# Mutating an antibody Fv against a helix-hairpin-helix protein

The target was a helix-hairpin-helix DNA-binding motif class 1 domain-containing protein, or a portion of it: MKKLKYSILAAAFCMLPVTLTYANVDTSAITQQVKQAALNINTADVSQLSKLPGIGKKKAQAIIDYREAKGNFTSLEDLKMVKGIGKKLAAKLEGKVSF

The starting antibody Fv was: VH: EVQLVQSGAEVKKPGESLKISCKGSGYTFTEYLIGWVRQMPGKGLEWMGYIDPYNGHARYSEKFKVQVTISADKSISTAYLQWSSLKASDTAMYYCARIVIEGKYQGAMDVWGQGTLVTVSS VL: DIVMTQTPLSLSVTPGQPASISCRSSQSLLNNRGKHSLHWYLQKPGQSPQLLIYEASKRASGVPDRFSGSGSGTDFTLKISRVEAEDVGVYYCMQTYGFPDTFGQGTKVEIK

Here is the predicted structure of the unmutated complex.
């Protein structure tokens, strides 16, 4: 038990360089932005799409049906082709979806 | 019976405007997209674009984006293809087709109009 | 745009013999749900195109079982096991995987 001081310090020291390396690339802020970054509309399932503002299960399924019929979306303008997604709703999705 | 009936053949001169129609019957018009396809004399099929009659939103292939306007009037179950100034190179057969969004045939054009022949000559 | 290439462009077949038409895409047509967004149409002389095969391999309603579709990824084939006089016309493949939709050049099938 008395050698725990060096083990704890060595573990902290080993972890400090790794942590500082990730912090030096601003990993914390980038990770937070990436985690809250846009949901890929072209690969998301119904559950993921249903978490978008204004998108319930019915609209989520409509998004999937459209991309299955006409291929991947390339822009917010394309999303307006989906039943129930008009100009106002598409605008609310800006910054929340990727293509 | 599901049908798409197109307006009759047109003979026009360069510079004239034209609007041709595609009327759907036997189904709920707003549940399907309407696509437009060009076939030049002796040539293959060219995809032009489509419209969702429910919300009036149209999408075009880049080749046709500035050449034509696609529109719809859902109150009379009709889609339109329109030129503001025809060119001789617009001479072709034009088809409308119903595009399936959901269910069987998803993505395909399952019902086609009979075609509208447009002839543009001076 | 996804380029669709058909071979041959013309095919002359003795009645009752098989025919095979190839369609190749410039990129994979396999979507995220494991379906191929590829369809086949037949345009008989003087007629509008009609849907023949959807999702690469599924026959549309009323299409005889002598027609079959196969393939995956970028390579697709339409086969007619025994060509009949009513099968004459131009066959087109079409992809709906990416915008814009695109057709192959067409394959004209004739009876010799």
């Amino acid at each position: 038990m008395k050698k725990l001081k060096y083990s704890i310090l060595a573990a902290a020291f080993c972890m400090l360089p790794v942590t500082l390396t990730y912090a030096n690339v601003d990993t914390s802020a980038i990770t937070q932005q990436v985690k809250q970054a846009a949901l890929n509309i072209n690969t998301a399932d119904v559950s993921q799409l249903s978490k978008l503002p204004g998108i319930g299960k019915k609209k989520a399924q409509a998004i999937i049906d459209y991309r299955e019929a006409k291929g991947n979306f390339t822009s917010l303008e394309d999303l307006k082709m989906v039943k129930g997604i008009g100009k106002k709703l598409a605008a609310k999705l800006e910054g929340k979806v990727s293509f | 019976e599901v049908q798409l009936v197109q307006s009759g053949a047109e003979v026009k001169k360069p510079g004239e405007s034209l609007k041709i129609s595609c009327k759907g019957s036997g189904y709920t018009f707003t549940e399907y997209l309407i696509g437009w396809v060009r076939q030049m004399p002796g040539k293959g099929l060219e995809w032009m674009g489509y419209i969702d009659p429910y919300n009036g939103h149209a999408r075009y292939s880049e080749k046709f984006k500035v050449q034509v306007t696609i529109s719809a009037d859902k109150s009379i179950s009709t889609a339109y293809l329109q030129w503001s100034s025809l060119k001789a190179s617009d001479t072709a057969m034009y088809y409308c087709a119903r595009i399936v969004i959901e269910g069987k045939y998803q993505g395909a054009m399952d019902v086609w109009g009979q075609g509208t022949l447009v002839t543009v000559s001076s | 745009d996804i380029v669709m290439t058909q071979t041959p462009l013309s095919l002359s077949v003795t009645p009752g013999q098989p025919a095979s038409i190839s369609c190749r895409s410039s990129q994979s047509l396999l979507n995220n749900r494991g379906k191929h967004s590829l369809h086949w149409y037949l345009q008989k002389p003087g007629q509008s195109p009609q849907l023949l095969i959807y999702e690469a391999s599924k026959r549309a309603s009323g299409v005889p079982d002598r027609f079959s579709g196969s393939g995956s990824g970028t390579d697709f084939t339409l086969k007619i096991s025994r060509v009949e006089a009513e099968d004459v016309g131009v066959y087109y493949c079409m992809q709906t995987y990416g915008f814009p939709d695109t057709f192959g050049q067409g394959t004209k099938v004739e009876i010799k």

Numbering runs sequentially along each chain. Antibody residues are labelled heavy-chain or light-chain, and all others belong to the target. Every structure and outcome here was computed, and nothing was measured.

The site comprised the target's helical residues I64 to K70, D78, K80 and M81, plus loop residues including N42 and K83. Initially, CDR-H2 lay against Y66 and the stretch from D78 to K83, CDR-H3 covered D65 to K70, and CDR-L1 reached N42, I64 and E68. Target K70 met heavy-chain L33, Y50 and I99 and formed a salt bridge with light-chain D101.

Each mutant was built from and compared with the current lead, at first the starting Fv.

## Heavy-chain Y54F + light-chain R33F

Heavy-chain Y54F + light-chain R33F gave a predicted loss. The tyrosine had rested against target K83, and the arginine against I64 and E68. Both mutations removed polar groups near charged residues, a possible cost, but the mutant could not be placed reliably enough to check.

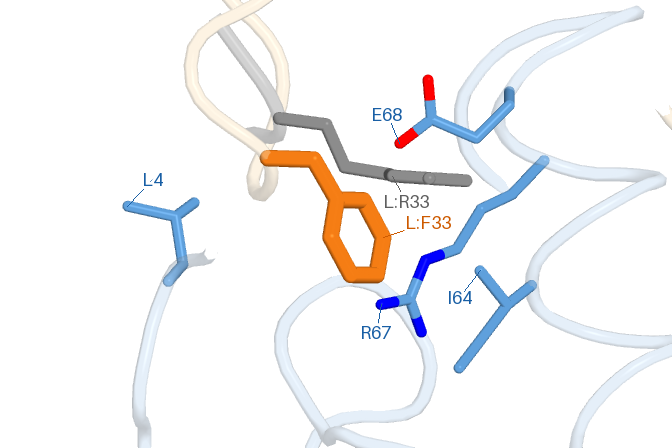
Light-chain R33F beside target I64, R67 and E68, with the old side chain gray, the new one orange and target residues blue. Dashes in these pictures mark polar contacts in a single prediction; the discussion ignores those that don't recur across predictions.

## Light-chain R33W + K35N

Light-chain R33W + K35N ranked far lower. Both original side chains lay by target E68, the lysine only marginally. Removing their positive charges plausibly made CDR-L1 a poorer match for that acid, although the new contacts were uncertain.

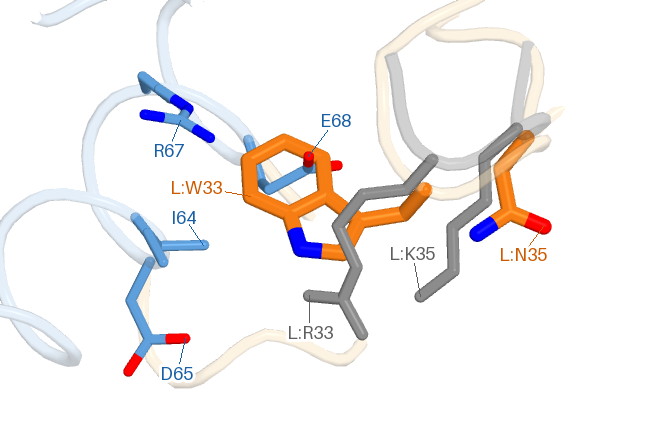
Light-chain R33W + K35N, overlaid on the earlier pose, with target I64, D65, R67 and E68.

## Heavy-chain G107E + light-chain R33H

Predicted affinity fell with heavy-chain G107E + light-chain R33H. The glycine had skimmed target A69 and K70, where glutamate may not have fitted. Histidine, shorter than arginine and mostly neutral, may also have served E68 less well. No dependable pose was available to test either idea.

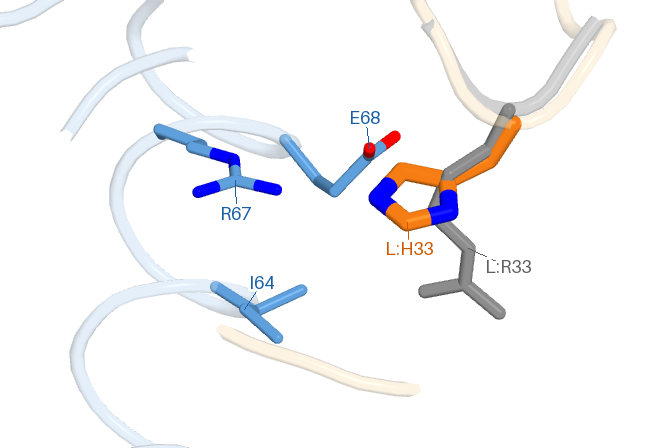
Light-chain R33H, superimposed on the earlier pose, near target I64, R67 and E68.

## Light-chain S37R + T96L

Light-chain S37R + T96L left the ranking about level and was not kept. Arginine reached the backbone of target E68 with a hydrogen bond, while leucine stayed peripheral. Other shifts may have offset that bond: light-chain R33 approached the similarly charged target R67, and heavy-chain R59 lost its packing against D78.

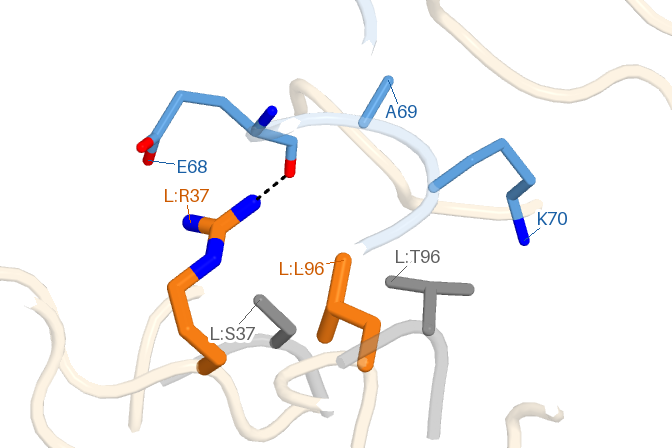
Light-chain S37R + T96L with target E68, A69 and K70.

## Heavy-chain I101H + light-chain R33H

Heavy-chain I101H + light-chain R33H underperformed in silico. The isoleucine had leaned on target D65 and the arginine on I64 and E68, but the histidines could not be located with confidence. Every mutant lacking light-chain R33 had ranked lower, suggesting that it mattered, though it was never changed alone.

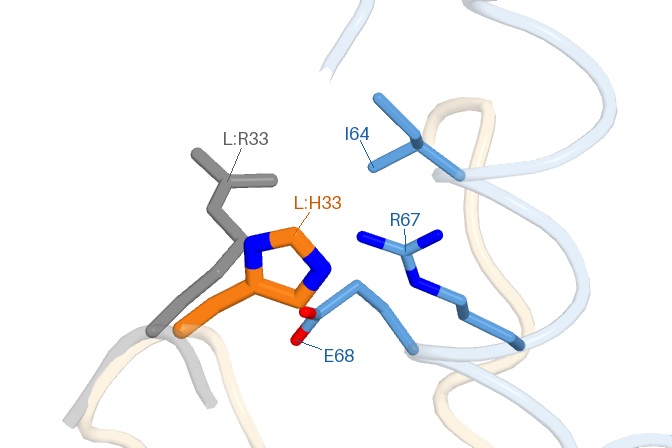
Light-chain R33H, laid over the earlier pose, beside target I64, R67 and E68.

## Heavy-chain L33F + A58V

Heavy-chain L33F + A58V produced a large predicted gain and became the current lead. In CDR-H1, leucine had lain against target K70, whereas phenylalanine settled against Y66 and M81. An aromatic ring suits such a tyrosine and methionine surface, making better hydrophobic packing a plausible explanation. Valine, like the alanine before it, only grazed M81, but its contribution was not separated.

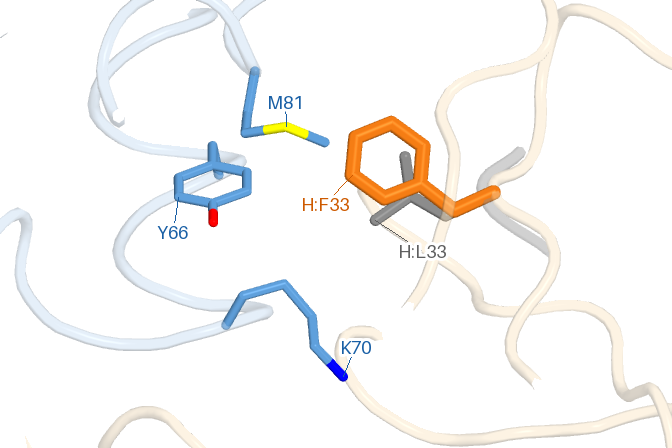
Heavy-chain L33F with target Y66, K70 and M81.

## Heavy-chain D52S + I101T

Heavy-chain D52S + I101T was expected to hurt binding. In the current lead, the isoleucine covered target D65, A69 and K70, while the smaller, more polar threonine scarcely reached D65 and A69. Serine, like aspartate, only brushed M81. Reduced packing may explain the loss, along with a broken hydrogen bond from heavy-chain H57 to the K80 backbone.

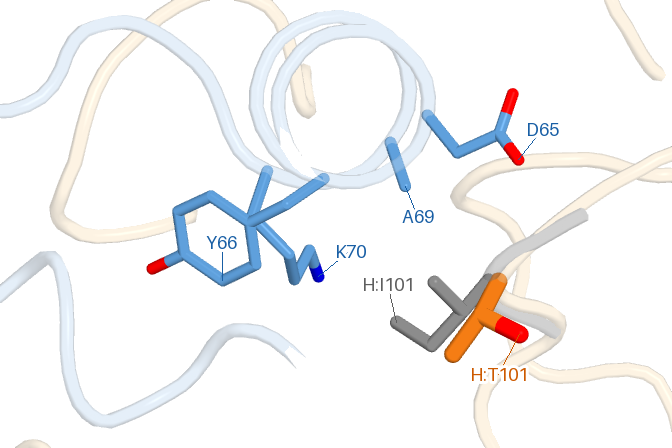
Heavy-chain I101T with target D65, Y66, A69 and K70.

## Light-chain N32T + G98I

Light-chain N32T + G98I made little predicted difference and was set aside. Threonine gave up the asparagine's hydrogen bond to the target N42 backbone, and isoleucine made only glancing contact with G71 and N72. New hydrogen bonds from light-chain T96 and F99 to target A69, G71 and N72 may have compensated.

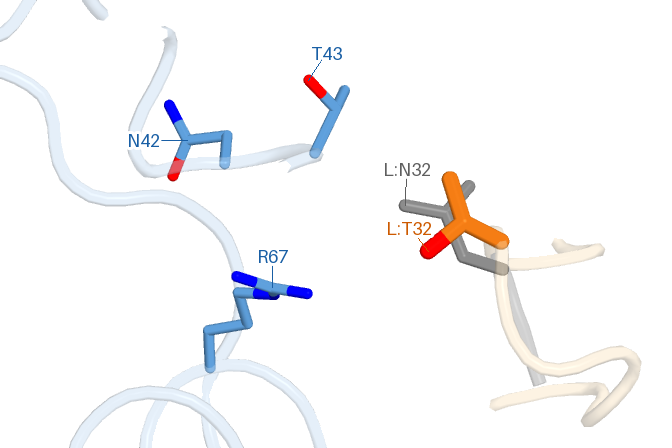
Light-chain N32T with target N42, T43 and R67.

## Heavy-chain R59E + G107V

With heavy-chain R59E + G107V, predicted affinity fell sharply. The arginine had formed a salt bridge with target D78, hydrogen-bonded to Y66 and rested on M81. Glutamate could have repelled D78, and valine could have crowded A69 and K70, but the modelled complex was too uncertain to show either.

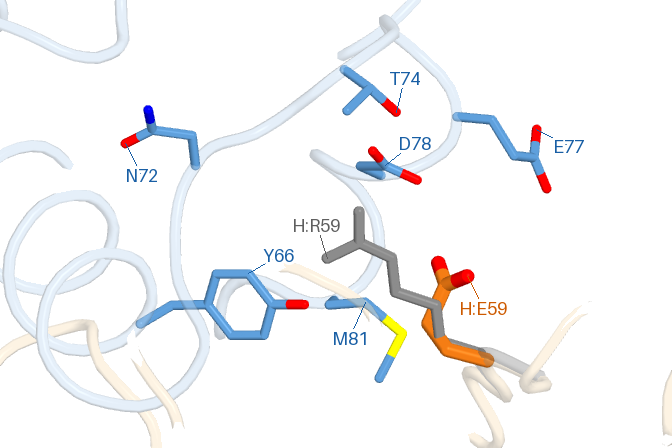
Heavy-chain R59E, overlaid on the earlier pose, with target residues including Y66, D78 and M81.

## Heavy-chain Y54D + light-chain G98A

Heavy-chain Y54D + light-chain G98A ranked higher and was carried forward. The tyrosine no longer had a consistent partner, and aspartate put a complementary charge near target K83, though contact was faint. Alanine only grazed K70. Elsewhere, light-chain R33 gained a salt bridge with E68, while heavy-chain R59 and I99 lost some packing. Better charge matching may have helped, but the mutated residues' own contacts explained little.

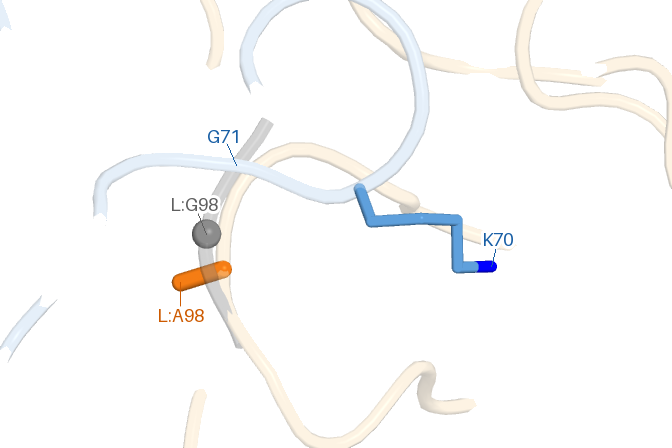
Light-chain G98A with target K70 and G71.

## Heavy-chain E102K + light-chain S37K

Predicted affinity rose with heavy-chain E102K + light-chain S37K, making this mutant the current lead. The CDR-H3 glutamate had sat against another acid, target D65, and lysine preserved the packing while presumably relieving repulsion. The light-chain lysine added a hydrogen bond to the E68 backbone. Arginine had made that bond earlier without a net gain, which hints at the charge reversal as the cause without isolating it.

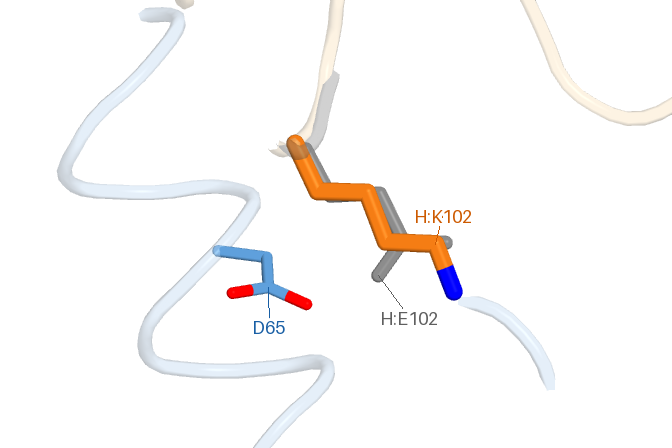
Heavy-chain E102K with target D65.

## Heavy-chain D54G + light-chain D101K

Heavy-chain D54G + light-chain D101K brought a large predicted loss. In the current lead, these aspartates formed salt bridges with target K83 and K70, respectively, and both bridges vanished. The new lysine hydrogen-bonded to the A69 backbone but brought positive charge near K70, a likely mismatch. Heavy-chain F33 also lost its packing against M81, and heavy-chain Y50 its bond to Y66.

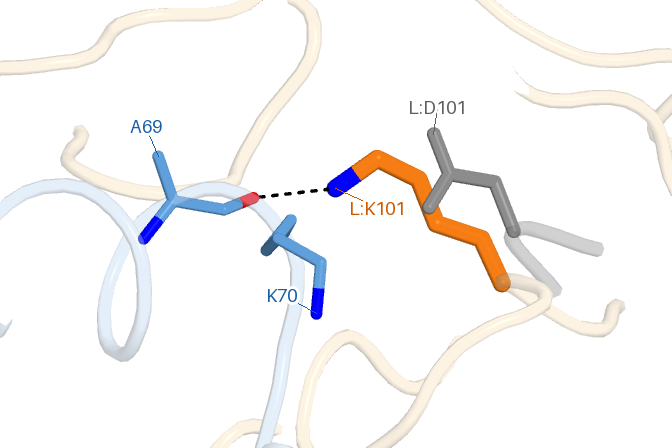
Light-chain D101K with target A69 and K70.

## Heavy-chain Q106L + light-chain F99W

Heavy-chain Q106L + light-chain F99W ranked lower. Leucine still lay against target E68 and A69 but lacked the amide to bond with the D65 backbone. Tryptophan added packing against K70, apparently too little to offset this and other losses, including the bridge from heavy-chain D54 to K83.

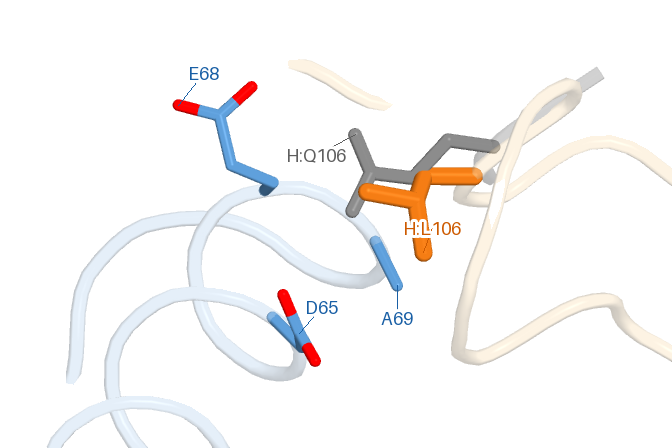
Heavy-chain Q106L with target D65, E68 and A69.

## Heavy-chain D52G + light-chain D101G

The mutant carrying heavy-chain D52G + light-chain D101G underperformed in silico. The aspartates had paired with target K83 and K70, respectively, which glycine could not do, and heavy-chain D54 lost its bridge too. Leaving those lysines without acidic partners was a likely cost, possibly compounded by looser loops.

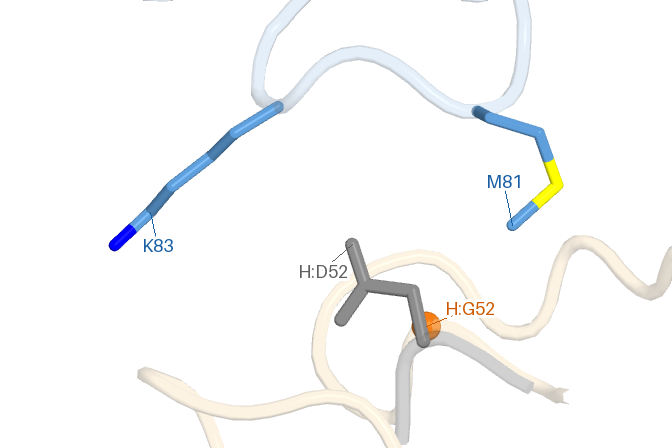
Heavy-chain D52G with target M81 and K83.

## Heavy-chain R59Y + light-chain Y97A

Heavy-chain R59Y + light-chain Y97A was expected to hurt. The new tyrosine hydrogen-bonded to target D78 and lay against D78 and M81, but the arginine's salt bridge and its bond to Y66 were gone. Alanine stayed marginal to G71 and N72, although removing an aromatic ring could have unsettled CDR-L3. Either mutation might have been responsible.

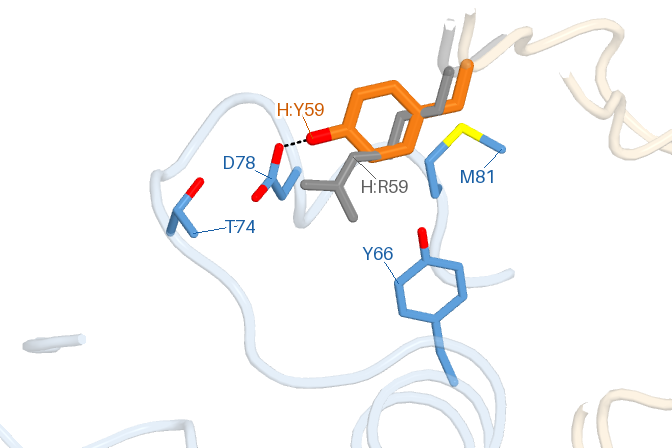
Heavy-chain R59Y with target Y66, T74, D78 and M81.

## Heavy-chain D52S + R59N

Heavy-chain D52S + R59N roughly tied with the current lead, which stayed in place. Their salt bridges to target K83 and D78 disappeared, but serine hydrogen-bonded to the M81 backbone, and asparagine retained the Y66 bond and M81 packing. Heavy-chain N55 gained bonds to the K80 and I85 backbones as some other contacts lapsed. Those salt bridges thus appeared replaceable when other polar contacts filled in.

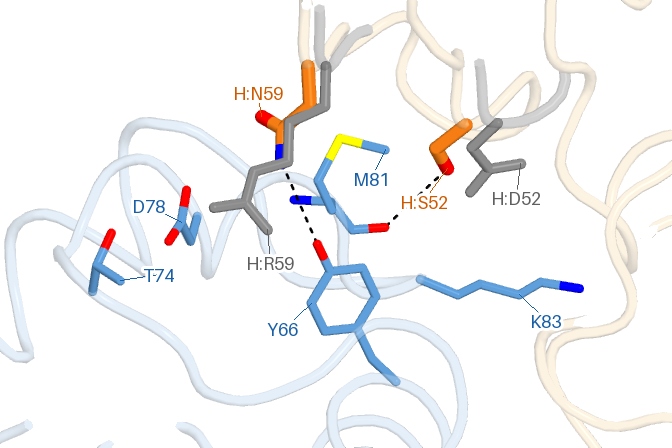
Heavy-chain D52S + R59N with target Y66, D78, M81 and K83.

## Heavy-chain H57F + Q106W

Heavy-chain H57F + Q106W ranked far lower. Both new rings maintained packing, but histidine's hydrogen bond to the target K80 backbone and glutamine's to the D65 backbone were lost. Heavy-chain I101 and light-chain R33 also lost packing, and light-chain E55 came close to the acidic target E68. Aromatic bulk seemed a poor substitute for well-placed polar groups.

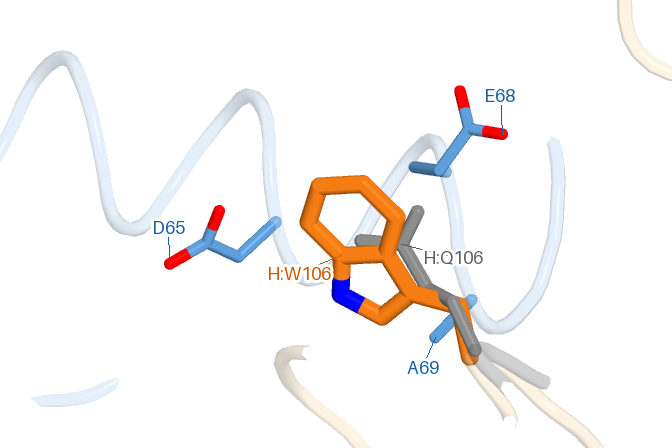
Heavy-chain Q106W with target D65, E68 and A69.

## The final design and what the predictions favor

The best design combined heavy-chain L33F + Y54D + A58V + E102K with light-chain S37K + G98A. It ranked far above the start, with a confidently predicted interface.

Its sequence was: VH: EVQLVQSGAEVKKPGESLKISCKGSGYTFTEYFIGWVRQMPGKGLEWMGYIDPDNGHVRYSEKFKVQVTISADKSISTAYLQWSSLKASDTAMYYCARIVIKGKYQGAMDVWGQGTLVTVSS VL: DIVMTQTPLSLSVTPGQPASISCRSSQSLLNNRGKHKLHWYLQKPGQSPQLLIYEASKRASGVPDRFSGSGSGTDFTLKISRVEAEDVGVYYCMQTYAFPDTFGQGTKVEIK

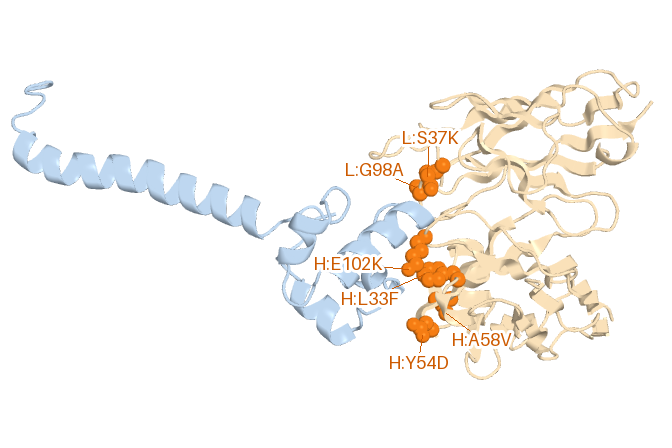
The final complex, with the target pale blue, the antibody pale orange and side chains that differ from the start as orange spheres.

The predictions favored aromatic residues at heavy-chain 33 and 50 against target Y66 and M81, and a hydrophobic side chain at heavy-chain 101 along the helix bearing D65 and K70. Around this core they favored complementary charges: light-chain D101 for target K70, heavy-chain D52 and D54 for K83, heavy-chain K102 by D65, and light-chain R33 and K37 by E68.

They also favored hydrogen-bond donors at heavy-chain 57 and 106 for the target backbone, and at heavy-chain 59 for Y66. Arginine served at that last position, as did asparagine when accompanied by heavy-chain S52.

Because mutations came in pairs, these assignments remain inferences. The predictions argued against placing like charges near target D65, K70 or D78, replacing light-chain R33 with an aromatic residue, removing the acid at light-chain 101, enlarging heavy-chain G107, and trading hydrogen bonds to the target backbone for hydrophobic bulk.